Q: What surface does this minibinder cover on its target, the cucurbit protein PHLOEM PROTEIN 2-LIKE A9-like?

Target: MPFLGRRLIRPPSDPHFRAVTSVNTIGEDTFKIYPRALNITWGSDRRYWTIPRRDRTTDDEDEDYFAELKQVCWLEVTGSTNRDLVPEKTYKVSFGVSLGPDAFGWDDCSVYIMAKIGKKGNFRFQKVNLGIITTTTDPEISLIPFTELTVTVPTPRTNNNNDDLKLYFGLYDVWTNRWKGGLRIHYALVEMVIGSNNDTQTN

Starting binder: SRALDLEVRFLRLQNIASGLSSEVRDEAIKLVSEIMEIFQDLEEDPYDEDDLDELEEKIDELERIIEAALAQ

Computed backbone of the complex, before any changes:
């Protein structure tokens, strides 16, 4: 049975990887979140994960920079945008992933990708079966979920810091009692959907 | 502690649900995610009664979903 990823029942040292760097923003409406800006359950235990030891540099290509899951039963990867999103805009949430040549345990396994606006917001989710991603020696990044996951930012009730409009997201496989591995997480991606409801209104 | 007792209940229920149908897990996943976030908040203040009350309510709801599935 895997350990629950909560600190209430934990060893003296923290085996989880906590985000240590800032979210990367592209063009003010796109957030690219590399692995060191994610929270990764069991991520500090090299038996379970290999996490890049340095932030991505300009010399790295996306396919060469990833956190690699060696094996776990409890897959939990979370993060958020580093600022409030624009009210009434719609954002798409995805993870850029690949499977290493020795990947295993993903057949008949649904991974959940979840997102909400604000820490107290309701999650929306999509599922993905990673078993349909072809393993390869030349990693090709797939964006998951294949059925798009979008969330629309609500109109805030106040502007006094009581309204949290950051997007919180996660990648979860906490329902199988099976070991799985070989997943490579290159980044999470939060991007404004062009032509959202606010952009289509006629003046 | 109350937080620890609730975590044990949650782990037991989550493990049971892992062996049930994917439809049960789909029904439960939002609730499970909310429970996990309350446990994260409790790491900072494990005696917060409002958080503990909310946690217990959500764990009770998870139990009802699982019991309904087992009664089929």
């Amino acid at each position: 049975m895997p350990f629950l990823g909560r600190r209430l029942i934990r060893p003296p040292s923290d085996p989880h990887f906590r985000a240590v760097t800032s979210v990367n923003t592209i063009g003010e409406d796109t957030f690219k979140i590399y692995p060191r800006a994610l929270n990764i359950t069991w991520g500090s235990d090299r038996r379970y994960w290999t996490i890049p030891r340095r932030d991505r540099t300009t010399d790295d290509e996306d396919e060469d920079y990833f956190a690699e899951l060696k094996q776990v039963c409890w897959l939990e990867v979370t993060g958020s945008t580093n600022r409030d999103l624009v009210p009434e805009k719609t954002y798409k949430v995805s993870f850029g992933v690949s499977l290493g040549p020795d990947a295993f345990g993903w057949d008949d396994c649904s991974v959940y990708i979840m997102a909400k606006i604000g820490k107290k917001g309701n999650f929306r989710f999509q599922k993905v079966n990673l078993g349909i991603i072809t393993t390869t020696t030349d990693p090709e990044i797939s964006l998951i979920p294949f059925t798009e996951l979008t969330v629309t930012v609500p109109t805030p009730r106040t502007n006094n810091n009581n309204d949290d409009l950051k997007l919180y997201f996660g990648l979860y496989d906490v329902w199988t009692n099976r070991w799985k591995g070989g997943l490579r997480i290159h980044y999470a991606l939060v991007e404004m959907v062009i032509g959202s409801n606010n952009d289509t209104q006629t003046n | 502690s109350r937080a620890l007792d609730l975590e044990v209940r949650f782990l037991r229920l989550q493990n049971i649900a892992s062996g049930l149908s994917s439809e049960v897990r789909d029904e439960a996943i939002k609730l499970v995610s909310e429970i996990m976030e309350i446990f994260q908040d409790l790491e900072e203040d494990p005696y917060d009664e409002d958080d503990l009350d909310e946690l217990e309510e959500k764990i009770d709801e998870l139990e009802r979903i699982i019991e309904a599935a087992l009664a089929q």

A: It covers a face of strands and adjoining loops, with aromatic residues such as W74, Y112, F123 and W175 alongside lysines and arginines. The 72-residue binder meets it mainly through helix 2, helped by helix 1. All structures and binding effects here are computed estimates, not measurements. Each variant is compared with the parent, the best design so far.

Q: Binder E37, in helix 2, forms a salt bridge with target K116 and rests against F123. Is E to F at position 37 better, worse or equivalent?

A: A far better binder, as predicted, and the new parent. The ring contacts target T78, F123 and Y168, while binder S33 gains a hydrogen bond to target Y172. Filling this aromatic patch probably outweighs the lost salt bridge.

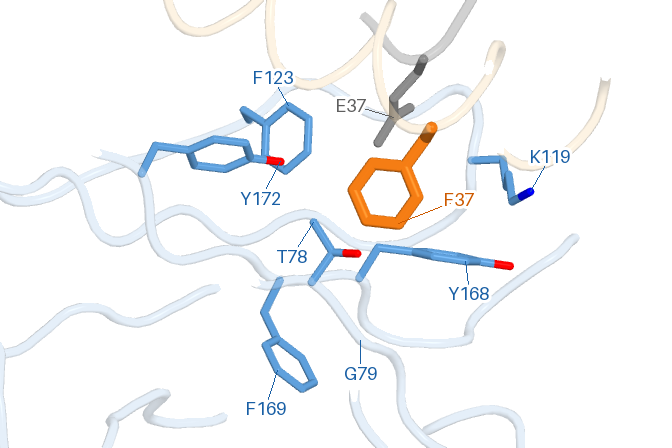
E to F at position 37, old side chain gray and new orange, with target residues including T78, F123 and Y168 in blue. The close-ups each come from a single predicted structure, whose polar contacts are dashed; the text goes by what most predictions agree on, which may be fewer bonds.

Q: Binder L4, in helix 1, has no steady target contact. Does L to E at position 4 improve binding?

A: Yes, predicted binding goes up, and the swap is kept. The glutamate has no steady partner in this variant either, though binder F39 regains contact with target L8. The contacts offer no clear explanation.

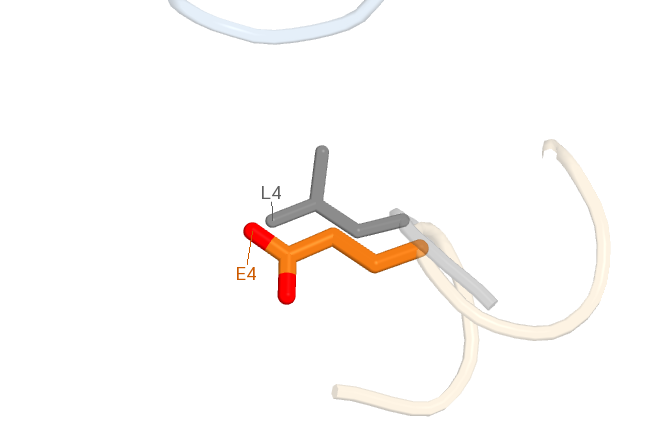
L to E at position 4, with no target residue near enough to draw.

Q: Binder I29, in helix 2, sits against target Y112, M114, F125 and W175. True or false: I to A at position 29 costs binding.

A: True, the predicted loss is large. Alanine only grazes the first three and misses W175, so it is probably too small to fill this hydrophobic hollow.

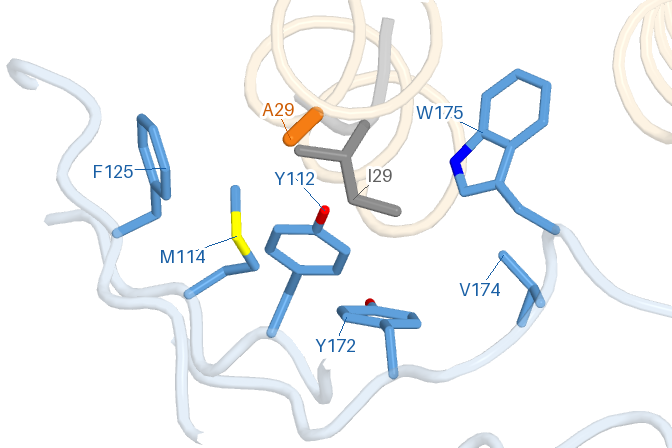
I to A at position 29, with target Y112, M114, F125 and W175.

Q: Binder E7 touches target L8. Binder D26 hydrogen-bonds to target Y112, touches F125 and pairs with K127, while binder E54 pairs with target K120. What is expected from E to R at position 7, D to V at position 26 and E to Q at position 54 together?

A: Binding is likely much impaired relative to the parent. The variant cannot be placed reliably, so its contacts are unknown. Removing three acids and adding an arginine may suit this basic surface poorly, but no single swap can be blamed.

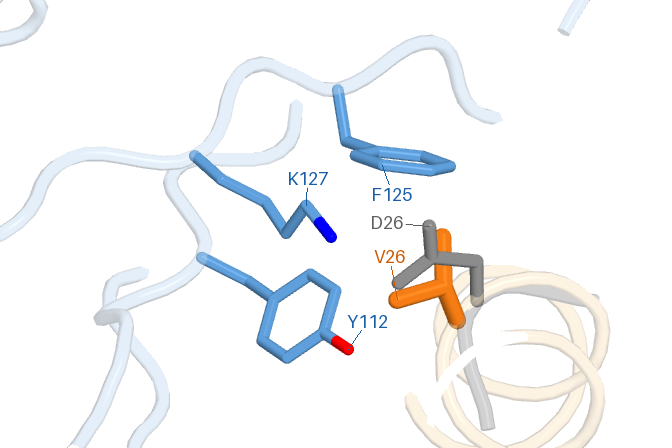
D to V at position 26, laid onto the parent's pose, with target Y112, F125 and K127.

Q: How does E to S at position 54 rate alone, given that salt bridge from helix 3 to target K120?

A: It is a worse binder in the prediction. Serine holds no steady target contact, which suggests the charge pair contributes.

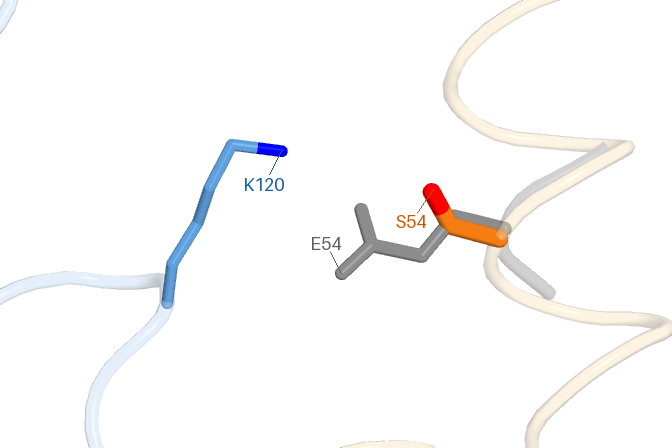
E to S at position 54, with target K120.

Q: Binder D41, in helix 2, forms a salt bridge with target K119. Does D to V at position 41 help?

A: No, it is predicted to bind far worse. Valine finds no lasting partner, the binder shifts, and its D26 loses the hydrogen bond to target Y112. The salt bridge may help hold the helix in place.

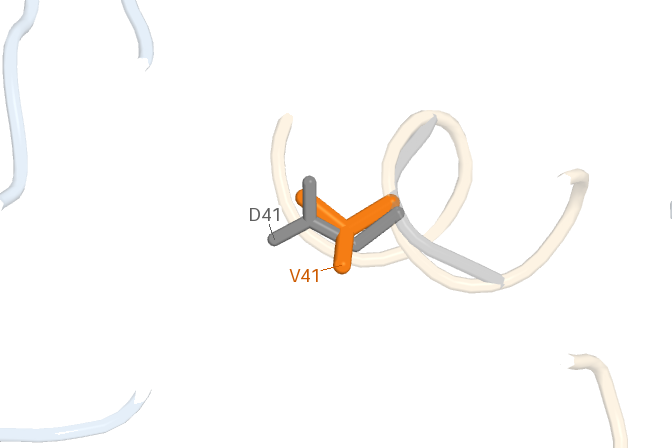
D to V at position 41, with the parent laid onto the new pose and no target residue near enough to draw.

Q: Binder E34, in helix 2, leans on target F123. True or false: E to V at position 34 gives up some binding.

A: True, modelled binding falls. Valine still touches F123, so the cause may be the loss of negative charge near target K116.

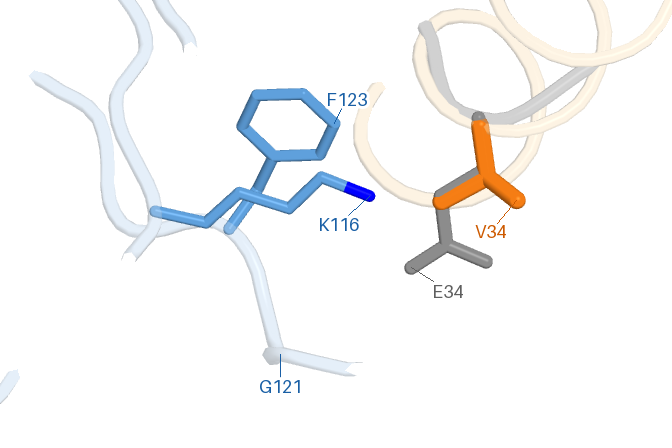
E to V at position 34, with target K116, G121 and F123.

Q: Binder E7 and E34 touch target L8 and F123 respectively, while binder P46, in a loop, has no steady contact. What is the outlook for E to A at position 7, E to R at position 34 and P to R at position 46?

A: Binding is expected to be far weaker than the parent's. Binder A7 just brushes target L4, and binder R46 has no steady partner. The arginine at 34 reaches target K120 and the K119 backbone but lies close to the positive K116. Repulsion may contribute, though the swaps are not separated here.

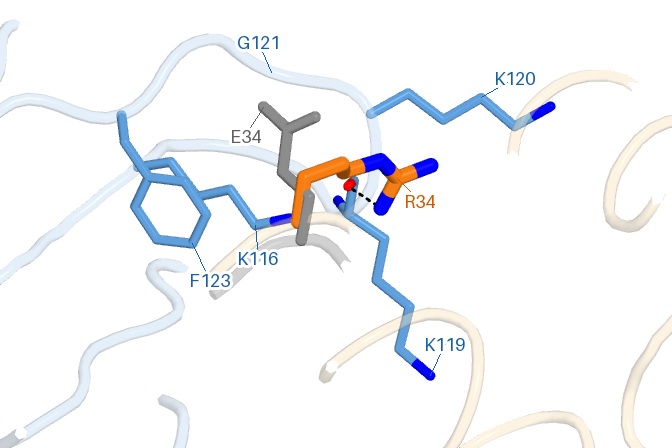
E to R at position 34, with target K116, K119, K120 and F123.

Q: Evaluate P to Q at position 46 alone, at that same loop site without a target partner.

A: A far worse binder, by prediction. Glutamine makes no steady contact either, so direct contacts do not explain it. Proline may hold the loop in a shape that positions the helices.

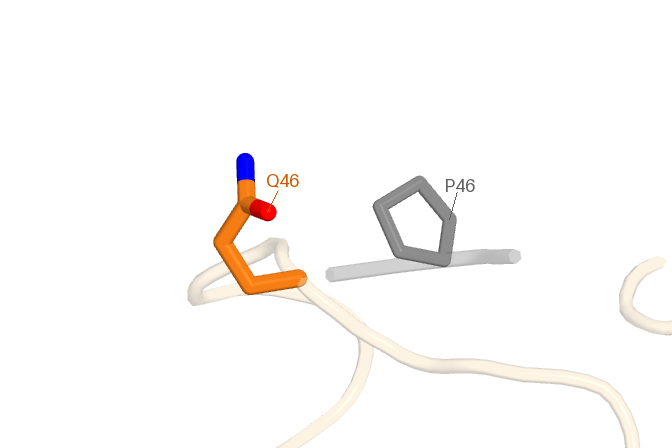
P to Q at position 46, with the parent laid onto the new pose and no target residue near enough to draw.

Q: Binder D26, in helix 2, meets target Y112, F125 and K127. Does D to E at position 26 strengthen binding?

A: No, computed binding drops sharply. Glutamate keeps the K127 salt bridge but loses the Y112 hydrogen bond and the F125 contact. Charge alone seems insufficient, and the extra methylene probably misplaces the carboxylate.

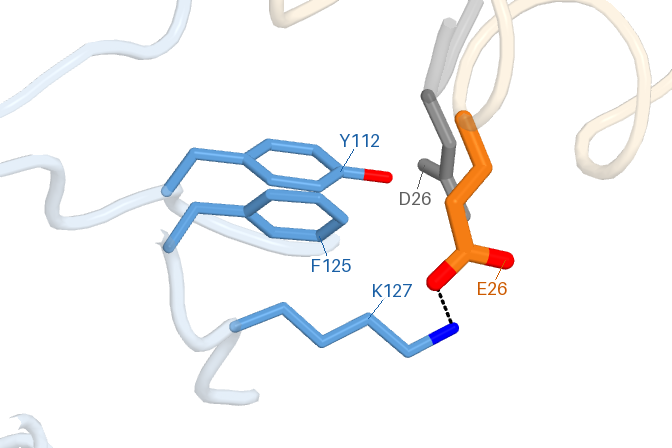
D to E at position 26, with target Y112, F125 and K127.

Q: In helix 2, binder R25 and A28 touch target W175, and binder E34 touches target F123. True or false: combining R to H at position 25, A to I at position 28 and E to D at position 34 costs binding.

A: False; it gains predicted binding, and all three swaps join the parent. Binder H25 and I28 both lie against target W175, and binder D34 forms a salt bridge with target K116. Binder Q14 and S18 also gain hydrogen bonds to target W175 and N177 respectively. Fuller packing around the tryptophan or the new charge pair could be responsible, but neither is isolated.

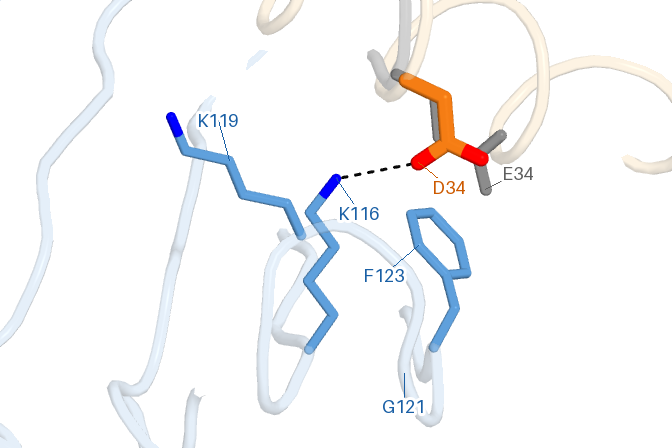
E to D at position 34, with target K116, K119 and F123.

Q: Binder A17, in helix 1, now only skims target W175. What is expected of A to E at position 17?

A: Binding is likely far poorer than the parent's. Glutamate gains no steady contact, the pose moves, and both of those new hydrogen bonds disappear. A larger, charged side chain probably fits badly beside the tryptophan.

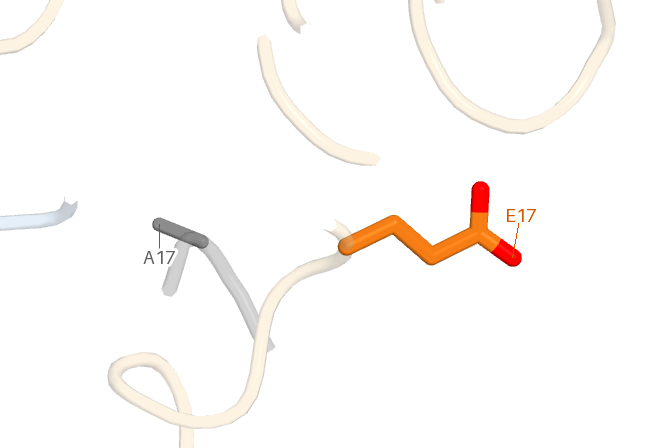
A to E at position 17, with the parent laid onto the new pose and no target residue near enough to draw.

Q: Binder Q40, in helix 2, hydrogen-bonds to target N39 and T78. Is Q to L at position 40 better, worse or equivalent?

A: Equivalent in the prediction, so the parent stays. Leucine rests against target R18, which may offset the lost hydrogen bonds.

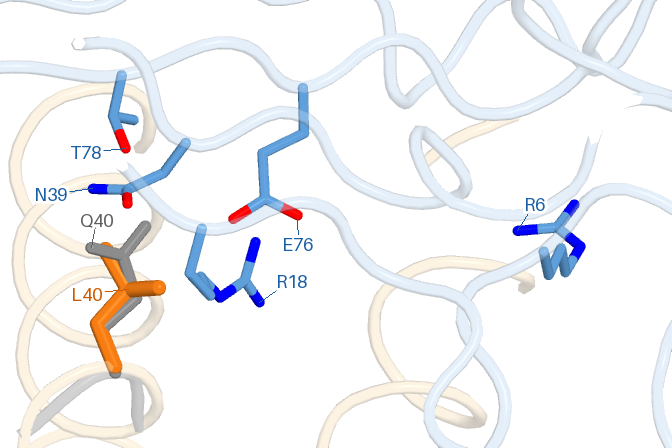
Q to L at position 40, with target R18, N39 and T78.

Q: Binder Q14 contacts target W74 and W175, binder S33 contacts target F123 and Y172, and binder M36 contacts target W74, E76 and Y172. Do Q to N at position 14, S to A at position 33 and M to I at position 36 together improve binding?

A: No, predicted binding stays about the same, and they are not kept. Asparagine retains both tryptophans and bonds to the target's V174 backbone. Alanine loses a hydrogen bond to Y172 but adds target M114, and isoleucine gives up W74. Small gains and losses may cancel.

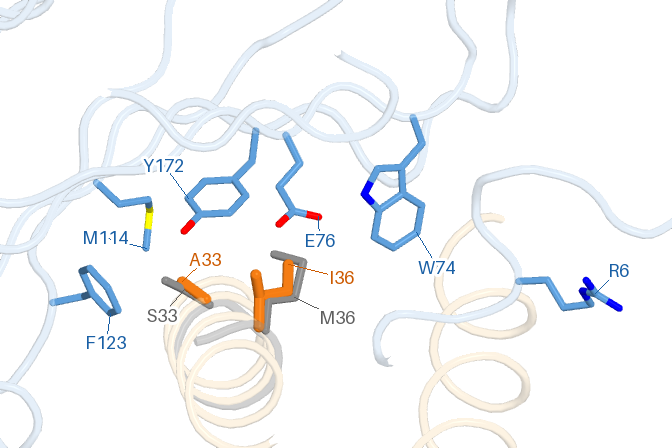
M to I at position 36 and S to A at position 33, with target W74, E76, M114, F123 and Y172.

Q: Back to binder Q40 and its bonds to target N39 and T78. True or false: Q to R at position 40 weakens binding.

A: True, some modelled binding is lost. Arginine touches N39 but makes neither hydrogen bond. Since leucine loses them without penalty, the likelier cause is added bulk or positive charge near target R6 and R18.

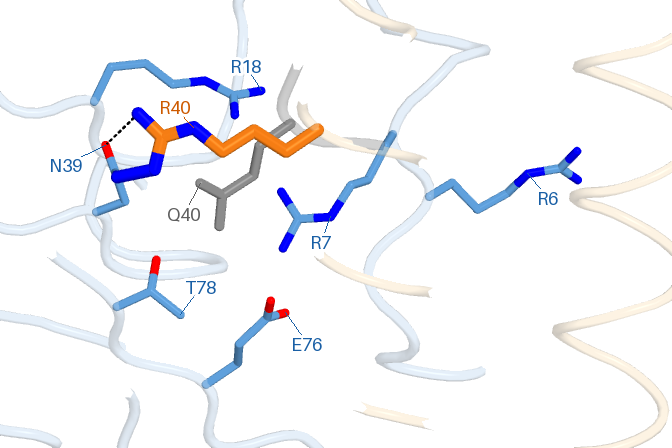
Q to R at position 40, with target R6, R18, N39 and T78.

Q: Binder S18, in helix 1, touches target W175 and hydrogen-bonds to N177. How should S to A at position 18 fare?

A: It is likely comparable to the parent, which stays. Alanine keeps the W175 contact, so the hydrogen bond appears dispensable.

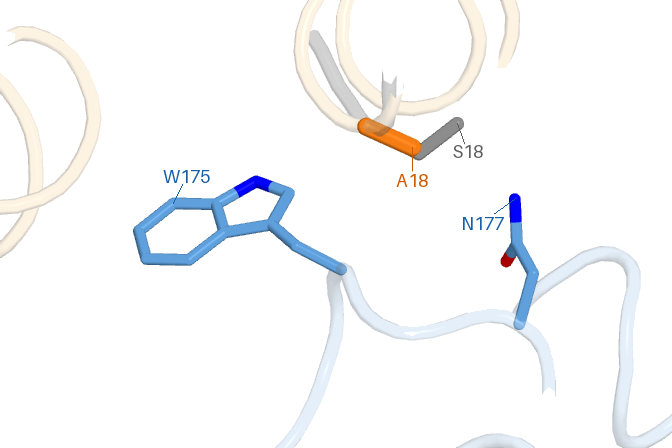
S to A at position 18, with target W175 and N177.

Q: In the current parent, binder I29 meets target Y112, F123, F125 and W175. How does I to A at position 29 rate here?

A: It is predicted to be a far worse binder. Alanine touches target Y112, M114 and F125 but not W175, which binder Q14 also loses. Even with a larger neighbor at 28, this site seems to need bulk.

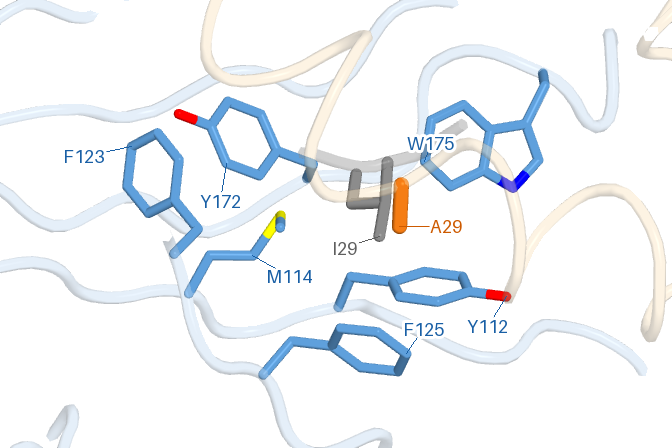
I to A at position 29, with target Y112, M114, F123, F125 and W175.

Q: Which design comes out best overall?

A: The one carrying E4, H25, I28, D34 and F37. It is predicted to bind far better than the start, with a confidently modelled interface.

Its sequence: SRAEDLEVRFLRLQNIASGLSSEVHDEIIKLVSDIMFIFQDLEEDPYDEDDLDELEEKIDELERIIEAALAQ

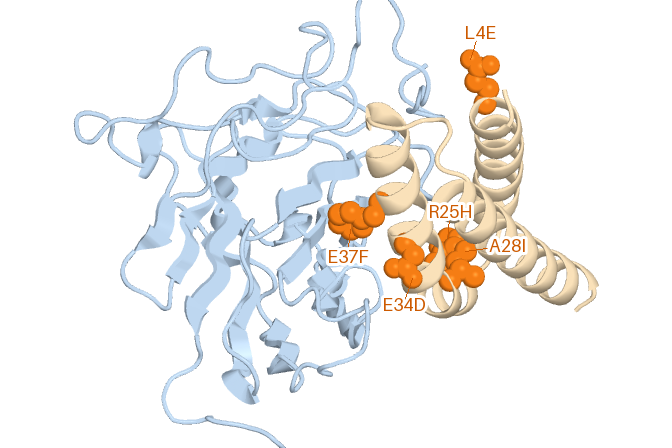
The whole final complex, target pale blue and binder pale orange, with side chains that differ from the start as orange spheres.

Q: What does this target want from a binder?

A: The predictions favor hydrophobic anchors on helix 2: an aromatic ring at 37 beside target T78 and Y168, and a bulky side chain at 29 among target Y112, F125 and W175. Binder positions 14, 18, 25, 28 and 32 complete the packing around that tryptophan.

They also favor acids facing the target's lysines: aspartate rather than glutamate at 26 for K127, and acids at 34, 41 and 54 for K116, K119 and K120. Glutamate at 4 and proline at 46 are preferred for less clear reasons. Alanine at 18, leucine at 40 and the combined swaps at 14, 33 and 36 are tolerated.

The predictions argue against shrinking 29, removing those acids, placing glutamate at 17, or putting arginine at 40, near the target's own positive charges.